# Reading an antibody interface on an AAA domain-containing protein

The target, an AAA domain-containing protein from the Telluria group: MAKAKKKSSEAAVFIYGPRGVGKTKNAEALMAHYGKSQALDYDHDTKPIPQDAIIFLLEPNPNFPRAIKFEDAMREAGLVE

The starting binder, an antibody Fv: VH: QVQLTESGPGLVAPSQSLSITCTVSGFSDKYELDHWVRQPPGKGLEWLVVILYSGKAFYNSALKSRLSISKDNSKSQVFLKMNSLQTDDTAMYYCARGDTIEYWGQGTTLTVSS VL: DIELTQSPATLSVTPGDSVSLSCRASQSVDDLLHWYQQKSHESPRLLIKYADELESGIPSRFSGSGSGTDFTLSINSVETEDFGMYFCQQNNNGRFTFGGGTKLEIK

Predicted starting complex, target first:
């Protein structure tokens, strides 16, 4: 049985990419695919990360090792080939 | 195909500082993570530090006070400095790349000896 | 800090044997556990990423399993080129940690 790399349905989804790659434009479709109700840009403040959110990062971050490259998230969501 | 090449002094006296350079060739993007990992003779691997394209770095907590890392993206070079060398810092030093550390250089040997 | 304990320290086998190498984490690392091979006088080579994903170019006799704290690297029918060191590595805590290694040697 092949085990896919699976996000937790109860944990936030982190997606990284530079400004201007289309994160905001595609946020609704990505939210639908990952089952999330909001999309937020990462803020270094100490607020708890909401589990119902997509969190956008500008770059990879070792503190969020499961973060998905934007291009890969778009492909996984069926928004590009 | 990414290739990494380390360059360093080889032999250094105790209490001195190490400066080593990793030169990366091949395609690069803004998402790559560059690491330094060392291996004392006959022993295991010890991760030291990672630097992001932006220059932000994350350090092995036990060694953080002695380490600094920087990079020059225009030259595809990563620089490691380690201060206050002791004989137990003698090791092979590798640069490596990737979020799962999938590309490795051939390493450069540092010997710390009086 | 997360510690990775690999066992056994040394495993002596005859080519053709099937073997399993263990890596245990001091706390959960989910599936963020990766396996490396290092032959004598060579740099490490990534074998398995995310516990069970075989890296491109690695022979299918290598496989990985586990999640959380207990992980296994399996080699089905060891070949002579497989002798060397094997390390696990985790990256679930903002840091990267290697285990102490298992030496696979010829009996």
């Amino acid at each position: 049985m092949a085990k896919a790399k699976k996000k937790s349905s109860e944990a936030a989804v982190f997606i990284y990419g530079p400004r201007g790659v289309g994160k905001t434009k595609n946020a609704e479709a990505l939210m639908a695919h990952y089952g999330k109700s909001q999309a937020l840009d990462y803020d270094h403040d100490t607020k708890p990360i909401p589990q119902d959110a997509i969190i956008f990062l500008l770059e990879p971050n070792p503190n969020f090792p499961r973060a998905i490259k934007f291009e890969d998230a778009m492909r996984e969501a069926g928004l590009v080939e | 195909q990414v290739q990494l090449t380390e360059s360093g002094p080889g032999l250094v006296a105790p209490s001195q500082s190490l400066s080593i350079t990793c030169t990366v060739s091949g395609f690069s993007d803004k998402y790559e993570l560059d690491h330094w990992v060392r291996q004392p003779p006959g022993k295991g691997l010890e991760w030291l530090v990672v630097i992001l394209y932006s220059g932000k770095a994350f350090y092995n907590s036990a060694l953080k006070s002695r380490l600094s890392i920087s990079k020059d993206n225009s030259k595809s070079q990563v620089f490691l400095k380690m201060n206050s060398l002791q004989t137990d810092d003698t090791a092979m030093y590798y640069c490596a790349r990737g979020d799962t550390i999938e590309y490795w250089g051939q390493g450069t040997t540092l010997t710390v000896s009086s | 800090d997360i510690e990775l304990t690999q066992s056994p320290a040394t495993l002596s086998v005859t080519p053709g044997d099937s073997v399993s190498l263990s890596c245990r984490a001091s706390q959960s690392v989910d599936d963020l556990l990766h396996w490396y091979q290092q032959k004598s006088h060579e740099s490490p080579r990534l074998l398995i990423k995310y516990a069970d994903e075989l890296e491109s170019g690695i022979p299918s006799r290598f496989s990985g399993s586990g999640s959380g704290t207990d992980f296994t690297l399996s080699i089905n029918s060891v070949e002579t080129e497989d002798f060397g060191m094997y390390f696990c590595q985790q990256n679930n805590n903002g840091r990267f940690t290697f285990g102490g290694g298992t030496k696979l040697e010829i009996k």

The site lay mainly in target loops, around the proline-rich stretch E59, P60, N61, P62, N63, P65 and R66, with P18 and K69 nearby. Numbering runs sequentially along each chain and follows no antibody scheme. All structures and effects were computed, each effect resting on a structure prediction model's assessment of the interface. Each trial made replacements in the incumbent, the best design up to that point.

## The side chains facing target E59, P62 and P65

Trial 1 made light-chain L32E/F96V, where L32 had rested against target P65 and F96 against target P62. In simulations of the complex, the variant was predicted to bind far less favorably than the incumbent. It had no reliable pose, so its contacts could not be read. Proline rings offer nonpolar surface, and both adding a charge beside one and shrinking the cover over another were plausible costs.

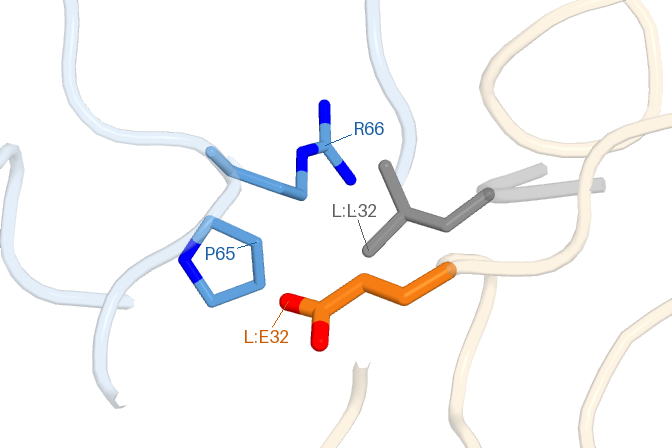
Light-chain L32E is shown with target P65 and R66, with the old side chain gray, the new one orange and target residues blue. Dashes in these pictures mark polar contacts in a single prediction; the text counts only contacts that most of the models share.

Trial 2 combined heavy-chain L52N/F58D with light-chain F96W. L52 had packed against target E59, and both phenylalanines against target P62. The change was predicted to hurt binding severely, and the model could not place the variant with confidence. Disturbing both aromatic partners of target P62, one with an acid, may have been responsible, though no replacement was isolated.

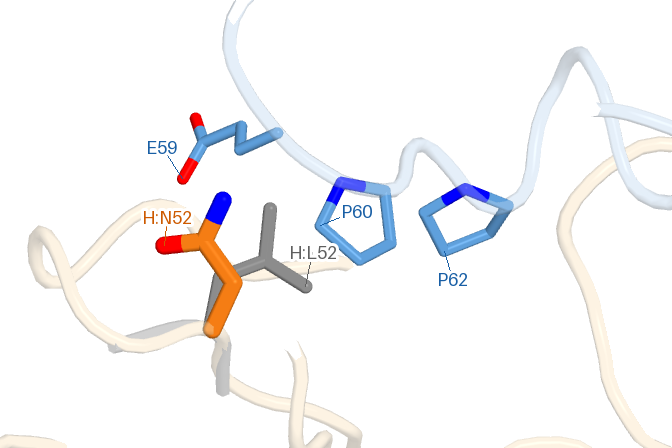
Heavy-chain L52N is laid onto the earlier design's pose beside target E59, P60 and P62.

Trial 3 made heavy-chain D29E/L52Y and light-chain D30A. D29 had formed a salt bridge with target K69, L52 had met target E59, and D30 had grazed target R66. Introduced into the binder, these replacements gave a greatly compromised predicted affinity. No dependable geometry emerged. Glutamate keeps aspartate's charge but holds it farther out, and tyrosine is bulkier than leucine, so either might have fitted poorly.

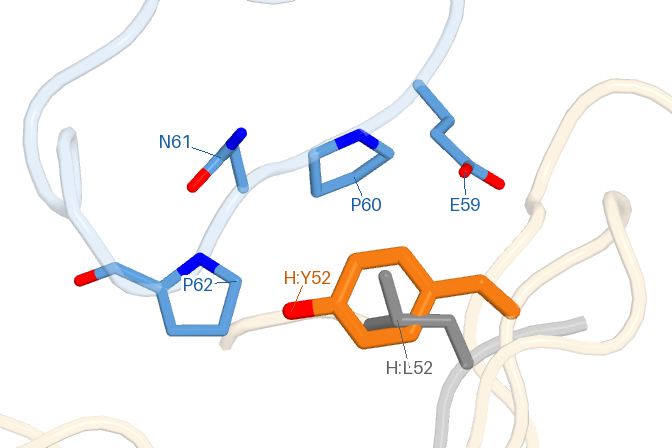
Heavy-chain L52Y is shown with target E59, P60, N61 and P62.

## The heavy-chain contacts around target P60 and the light-chain rim

Trial 4 joined heavy-chain Y31Q/L52F to light-chain D52E. Y31 had lain across target Y16, G17, P18, P60 and K69, L52 against target E59, and D52 just within reach of target K3. For this variant, expected binding was much weaker than the incumbent's. Its placement was uncertain, but losing the broad tyrosine surface or crowding heavy-chain position 52 could have contributed.

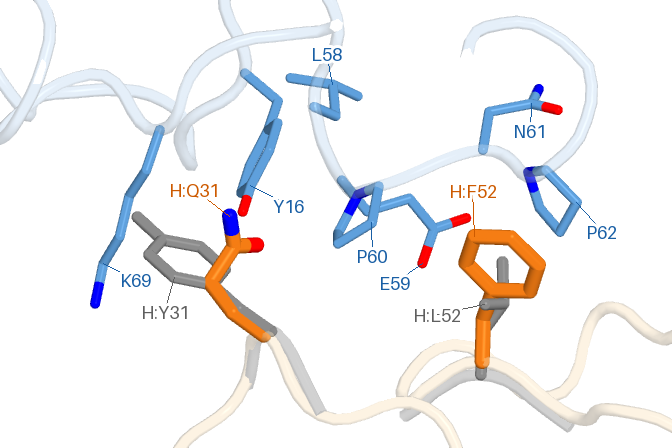
Heavy-chain Y31Q/L52F is laid onto the earlier design's pose near target Y16, E59, P60, P62 and K69.

Trial 5 made heavy-chain Y31K alone, replacing the ring that spanned target P18, P60 and K69. Predicted binding dropped sharply, and no convincing pose remained. Lysine probably suited this partly nonpolar patch poorly, and its positive charge may have been repelled by target K69.

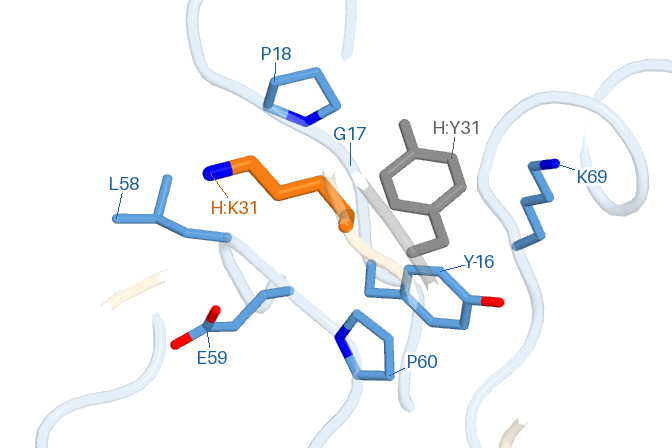
Heavy-chain Y31K is shown among target Y16, P18, E59, P60 and K69.

Trial 6 made light-chain L32E/D52E/E53Y. L32 had covered target P65, D52 had brushed target K3, and E53 had lacked a steady partner. In simulations, the variant's modelled binding was far less favorable than the incumbent's, with no trustworthy arrangement. L32E was shared with trial 1, which cast suspicion on an acid beside target P65, although other replacements accompanied it both times.

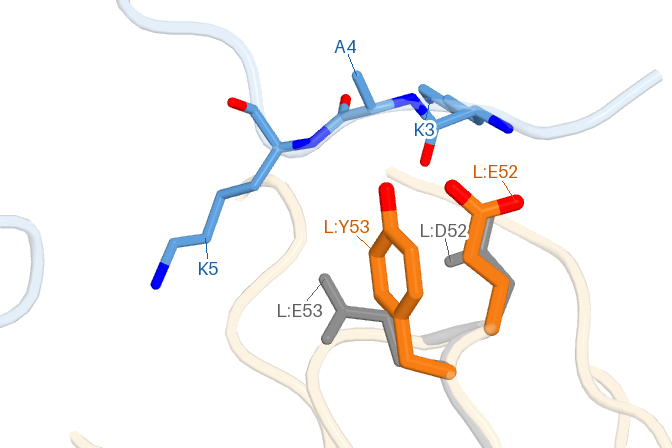
Light-chain D52E/E53Y is laid onto the earlier design's pose beside target K3, A4 and K5.

Trial 7 made heavy-chain L33N, at a leucine that had packed against target P60. The change was predicted to hurt binding greatly, and the new contacts could not be assigned. Asparagine is close to leucine in size, so its polar amide was probably a poor partner for the proline ring.

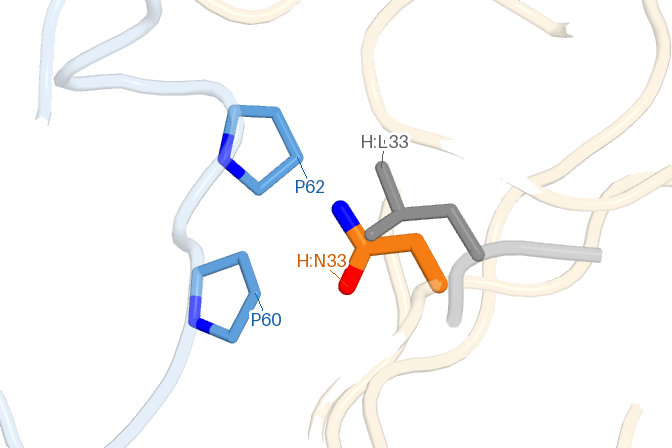
Heavy-chain L33N is shown with target P60 and P62.

Trial 8 made heavy-chain L33V at the same contact with target P60. Introduced alone, it left the computed affinity severely compromised and the pose unresolved. Valine is nonpolar but shorter, and branches nearer the backbone. Together with trial 7, this suggested that the position needed leucine's reach and shape as well as its hydrophobicity.

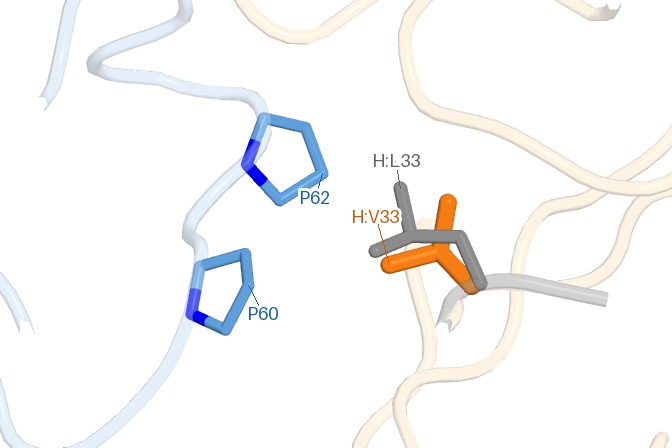
Heavy-chain L33V is shown with target P60 and P62.

## Heavy-chain CDR-H2 and the target loop from E59 to P62

Trial 9 paired heavy-chain L52Y with light-chain D52E, altering the packing against target E59 and the glancing contact with target K3. Expected binding was much weaker than the incumbent's, and the model settled on no clear pose. Every variant with an aromatic ring at heavy-chain position 52 had fared badly, hinting at crowding. The same pattern held for light-chain D52E, however, so the cause stayed open.

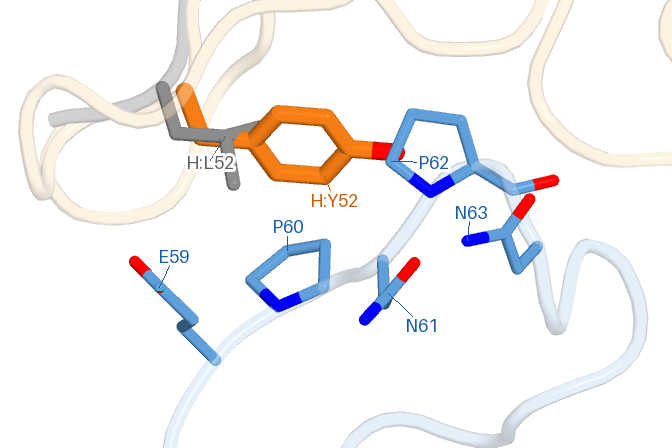
Heavy-chain L52Y is laid onto the earlier design's pose along target E59 to N63.

Trial 10 combined heavy-chain L52R with light-chain N91V. L52 had leaned on target E59, while N91 had only skimmed target P62 and P65. Predicted binding dropped, leaving the starting design as the incumbent.

R52 packed against target E59 and N61, formed a salt bridge with E59 and hydrogen-bonded to the P60 backbone, while V91 met target P65. Heavy-chain L33 gained target P62, and the backbones of heavy-chain Y53 and S54 bonded to target E59. Meanwhile, heavy-chain Y31 lost target P60, and light-chain G94 lost its backbone hydrogen bond with target P62. Those losses, or the cost of stripping water from arginine, may have outweighed the added contacts.

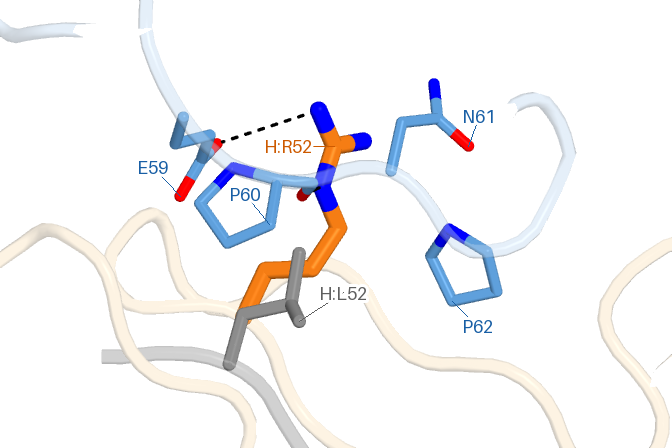
Heavy-chain L52R is shown with target E59, P60, N61 and P62.

Trial 11 made heavy-chain L52Q alone, again replacing the leucine beside target E59. In simulations, the variant was predicted to bind more favorably, and it became the incumbent.

Q52 packed against target E59 and P62 and hydrogen-bonded to the backbone of target P60. Heavy-chain L33, Y53 and S54 made the same gains as in trial 10, while heavy-chain Y31 lost target Y16, P60 and K69. Proline has no backbone NH, but its carbonyl can accept a hydrogen bond. Glutamine probably reached that carbonyl without the bulk or charge of arginine.

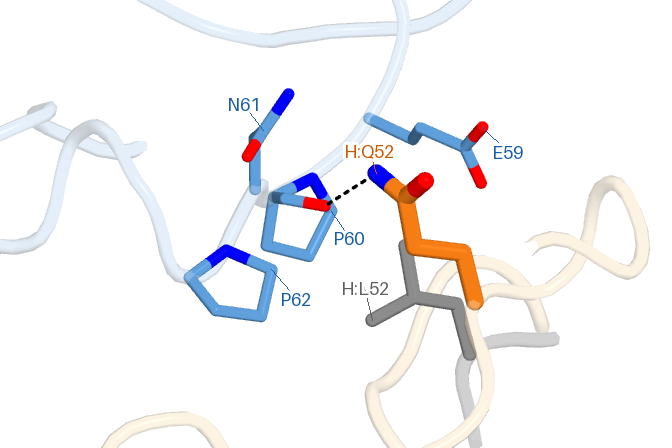
Heavy-chain L52Q is shown with target E59, P60, N61 and P62.

## The surface from target P62 to R66

Trial 12 made heavy-chain F58Y/D99I. F58 had lain against target P62, and D99, in CDR-H3, had hydrogen-bonded to target Y16. The change was predicted to help binding, and both replacements were carried forward.

Y58 kept the contact with target P62, I99 packed against target P65, and light-chain Y50 gained a hydrogen bond to that proline's backbone. Exchanging an acid for nonpolar cover over target P65 was a plausible source of the gain, but its share could not be separated from that of F58Y.

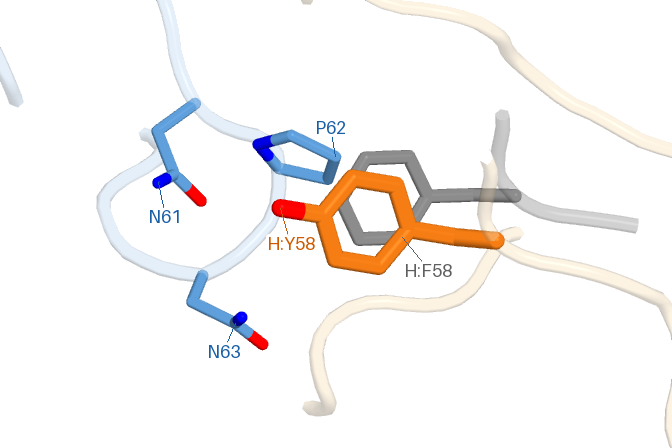
Heavy-chain F58Y is shown with target N61, P62 and N63.

Trial 13 combined heavy-chain Y53Q with light-chain D31Q/L32V. Y53 had bonded to target E59 through its backbone, D31 had formed a salt bridge with target R66, and L32 had touched target P65 and R66. Introduced together, they gave a predicted affinity that was roughly conserved, and the incumbent stayed.

Q53 kept the backbone bond, which needs no particular side chain, and V32 kept both packing partners. Q31 gave up the salt bridge and only grazed target K5. That bridge was perhaps worth little, unless the other replacements offset its loss.

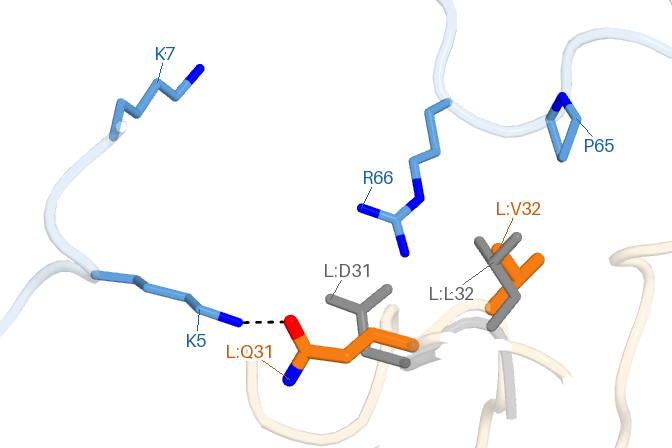
Light-chain D31Q/L32V is shown with target K5, K7, P65 and R66.

## CDR-H1, CDR-L1 and their neighbors

Trial 14 made heavy-chain Y31M/E32L and light-chain Y50Q. Y31 had by then been resting on target P18 and E59, E32 had lacked a steady partner, and Y50 had bonded to the backbone of target P65. Expected binding was stronger than the incumbent's, and all three replacements were kept.

M31 retained target P18 and E59, whereas neither heavy-chain L32 nor light-chain Q50 held a steady target contact. The contacts therefore did not explain the gain. Methionine, flexible like the lysine and glutamine tried here but nonpolar, may simply have fitted the patch well.

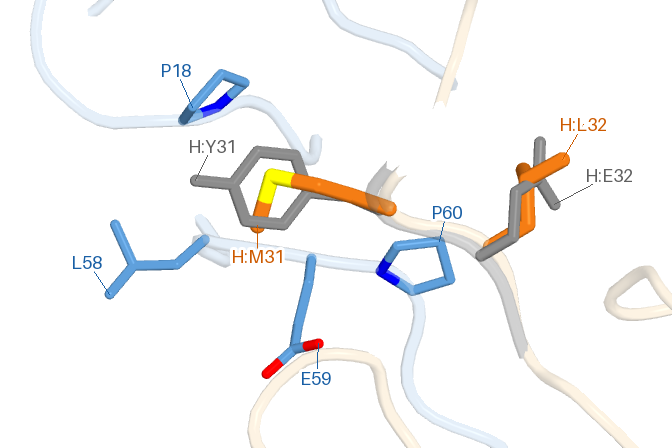
Heavy-chain Y31M/E32L is shown with target P18, L58, E59 and P60.

Trial 15 made heavy-chain M31Y/Q52M. M31 had touched target P18 and E59, while Q52 had packed against target E59, N61 and P62 and bonded to the P60 backbone. Given this pair, predicted binding dropped, and the incumbent remained.

Y31 touched only target P18. M52 preserved the packing but lost the hydrogen bond, and a new bond from heavy-chain Y58 to target N63 evidently did not compensate. This supported a role for the glutamine amide, although the restored tyrosine could also have mattered.

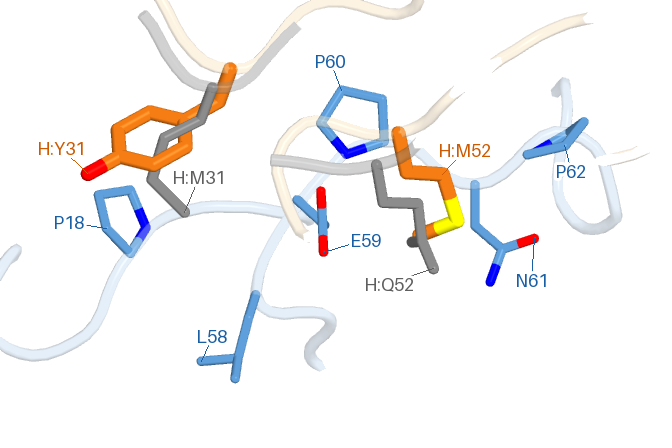
Heavy-chain M31Y/Q52M is shown with target P18, E59, P60, N61 and P62.

Trial 16 made heavy-chain D29E/L33F. D29 had paired with target K69, and L33 had lain against target P60 and P62. In simulations, the variant was predicted to bind far less favorably than the incumbent and was set aside. It could not be positioned reliably. Phenylalanine may have overfilled a space where asparagine and valine had also done poorly, but D29E, shared with trial 3, was another suspect.

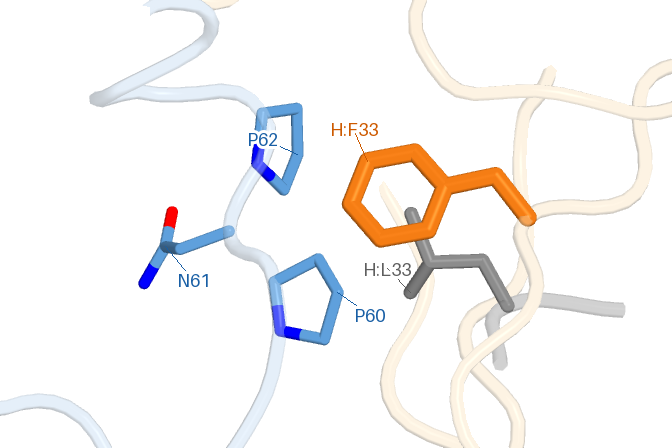
Heavy-chain L33F is shown with target P60, N61 and P62.

Trial 17 paired heavy-chain Y58F with light-chain L32W. Y58 had covered target P62, and L32 target P65 and R66. The change was predicted to hurt binding and was not kept. Both new residues retained those partners, but heavy-chain M31 lost target P18. The large tryptophan may have shifted the binder, or the missing tyrosine hydroxyl may have mattered.

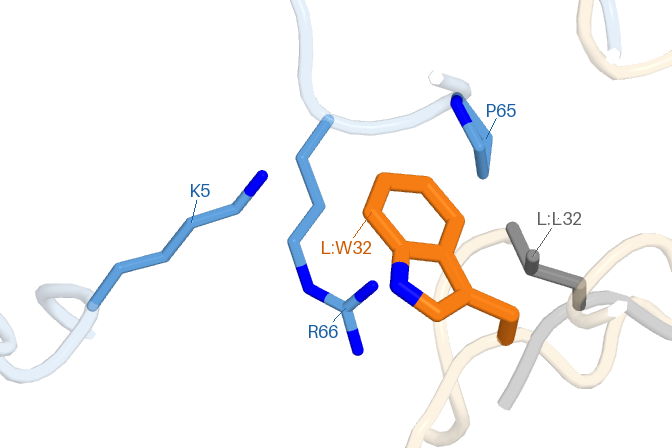
Light-chain L32W is shown with target K5, P65 and R66.

## The whole interface

The best design came from trial 14 and carried heavy-chain Y31M/E32L/L52Q/F58Y/D99I with light-chain Y50Q. Its interface was modelled with confidence, and its predicted binding was far better than the starting design's.

Its sequence: VH: QVQLTESGPGLVAPSQSLSITCTVSGFSDKMLLDHWVRQPPGKGLEWLVVIQYSGKAYYNSALKSRLSISKDNSKSQVFLKMNSLQTDDTAMYYCARGITIEYWGQGTTLTVSS VL: DIELTQSPATLSVTPGDSVSLSCRASQSVDDLLHWYQQKSHESPRLLIKQADELESGIPSRFSGSGSGTDFTLSINSVETEDFGMYFCQQNNNGRFTFGGGTKLEIK

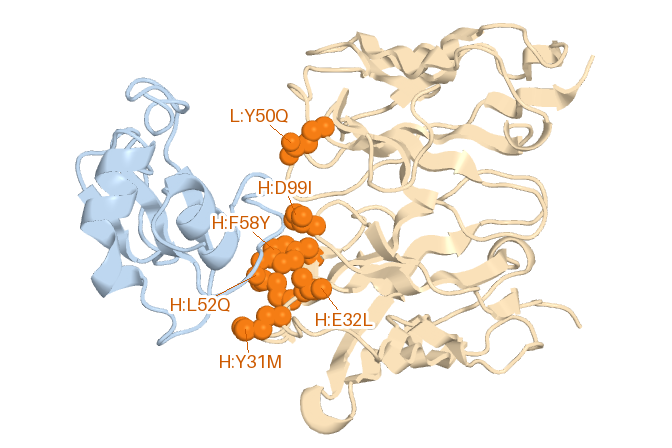
The whole final complex is shown with the target pale blue, the binder pale orange and side chains that differ from the start as orange spheres.

The predictions favored closely fitted nonpolar cover for the target's prolines. Heavy-chain M31 met target P18, and heavy-chain L33 met target P60 and P62. Heavy-chain V50 and Y58 and light-chain F96 also gathered around target P62, while heavy-chain I99 and light-chain L32 covered target P65. Single replacements gave the firmest evidence, favoring leucine at heavy-chain position 33 and, at heavy-chain position 52, a glutamine able to reach the backbone of target P60.

Polar contacts bordered this core. Heavy-chain Y53 and S54 bonded to target E59, heavy-chain D29 paired with target K69, and light-chain D30 and D31 paired with target R66, though D31 appeared replaceable.

The predictions argued against lysine at heavy-chain position 31 and a polar or shorter side chain at heavy-chain position 33. More tentatively, because the evidence came from combined replacements, they disfavored aromatic rings at heavy-chain positions 33 and 52, a longer acid at heavy-chain position 29, tryptophan at light-chain position 32, and acids in place of the side chains covering the target's prolines.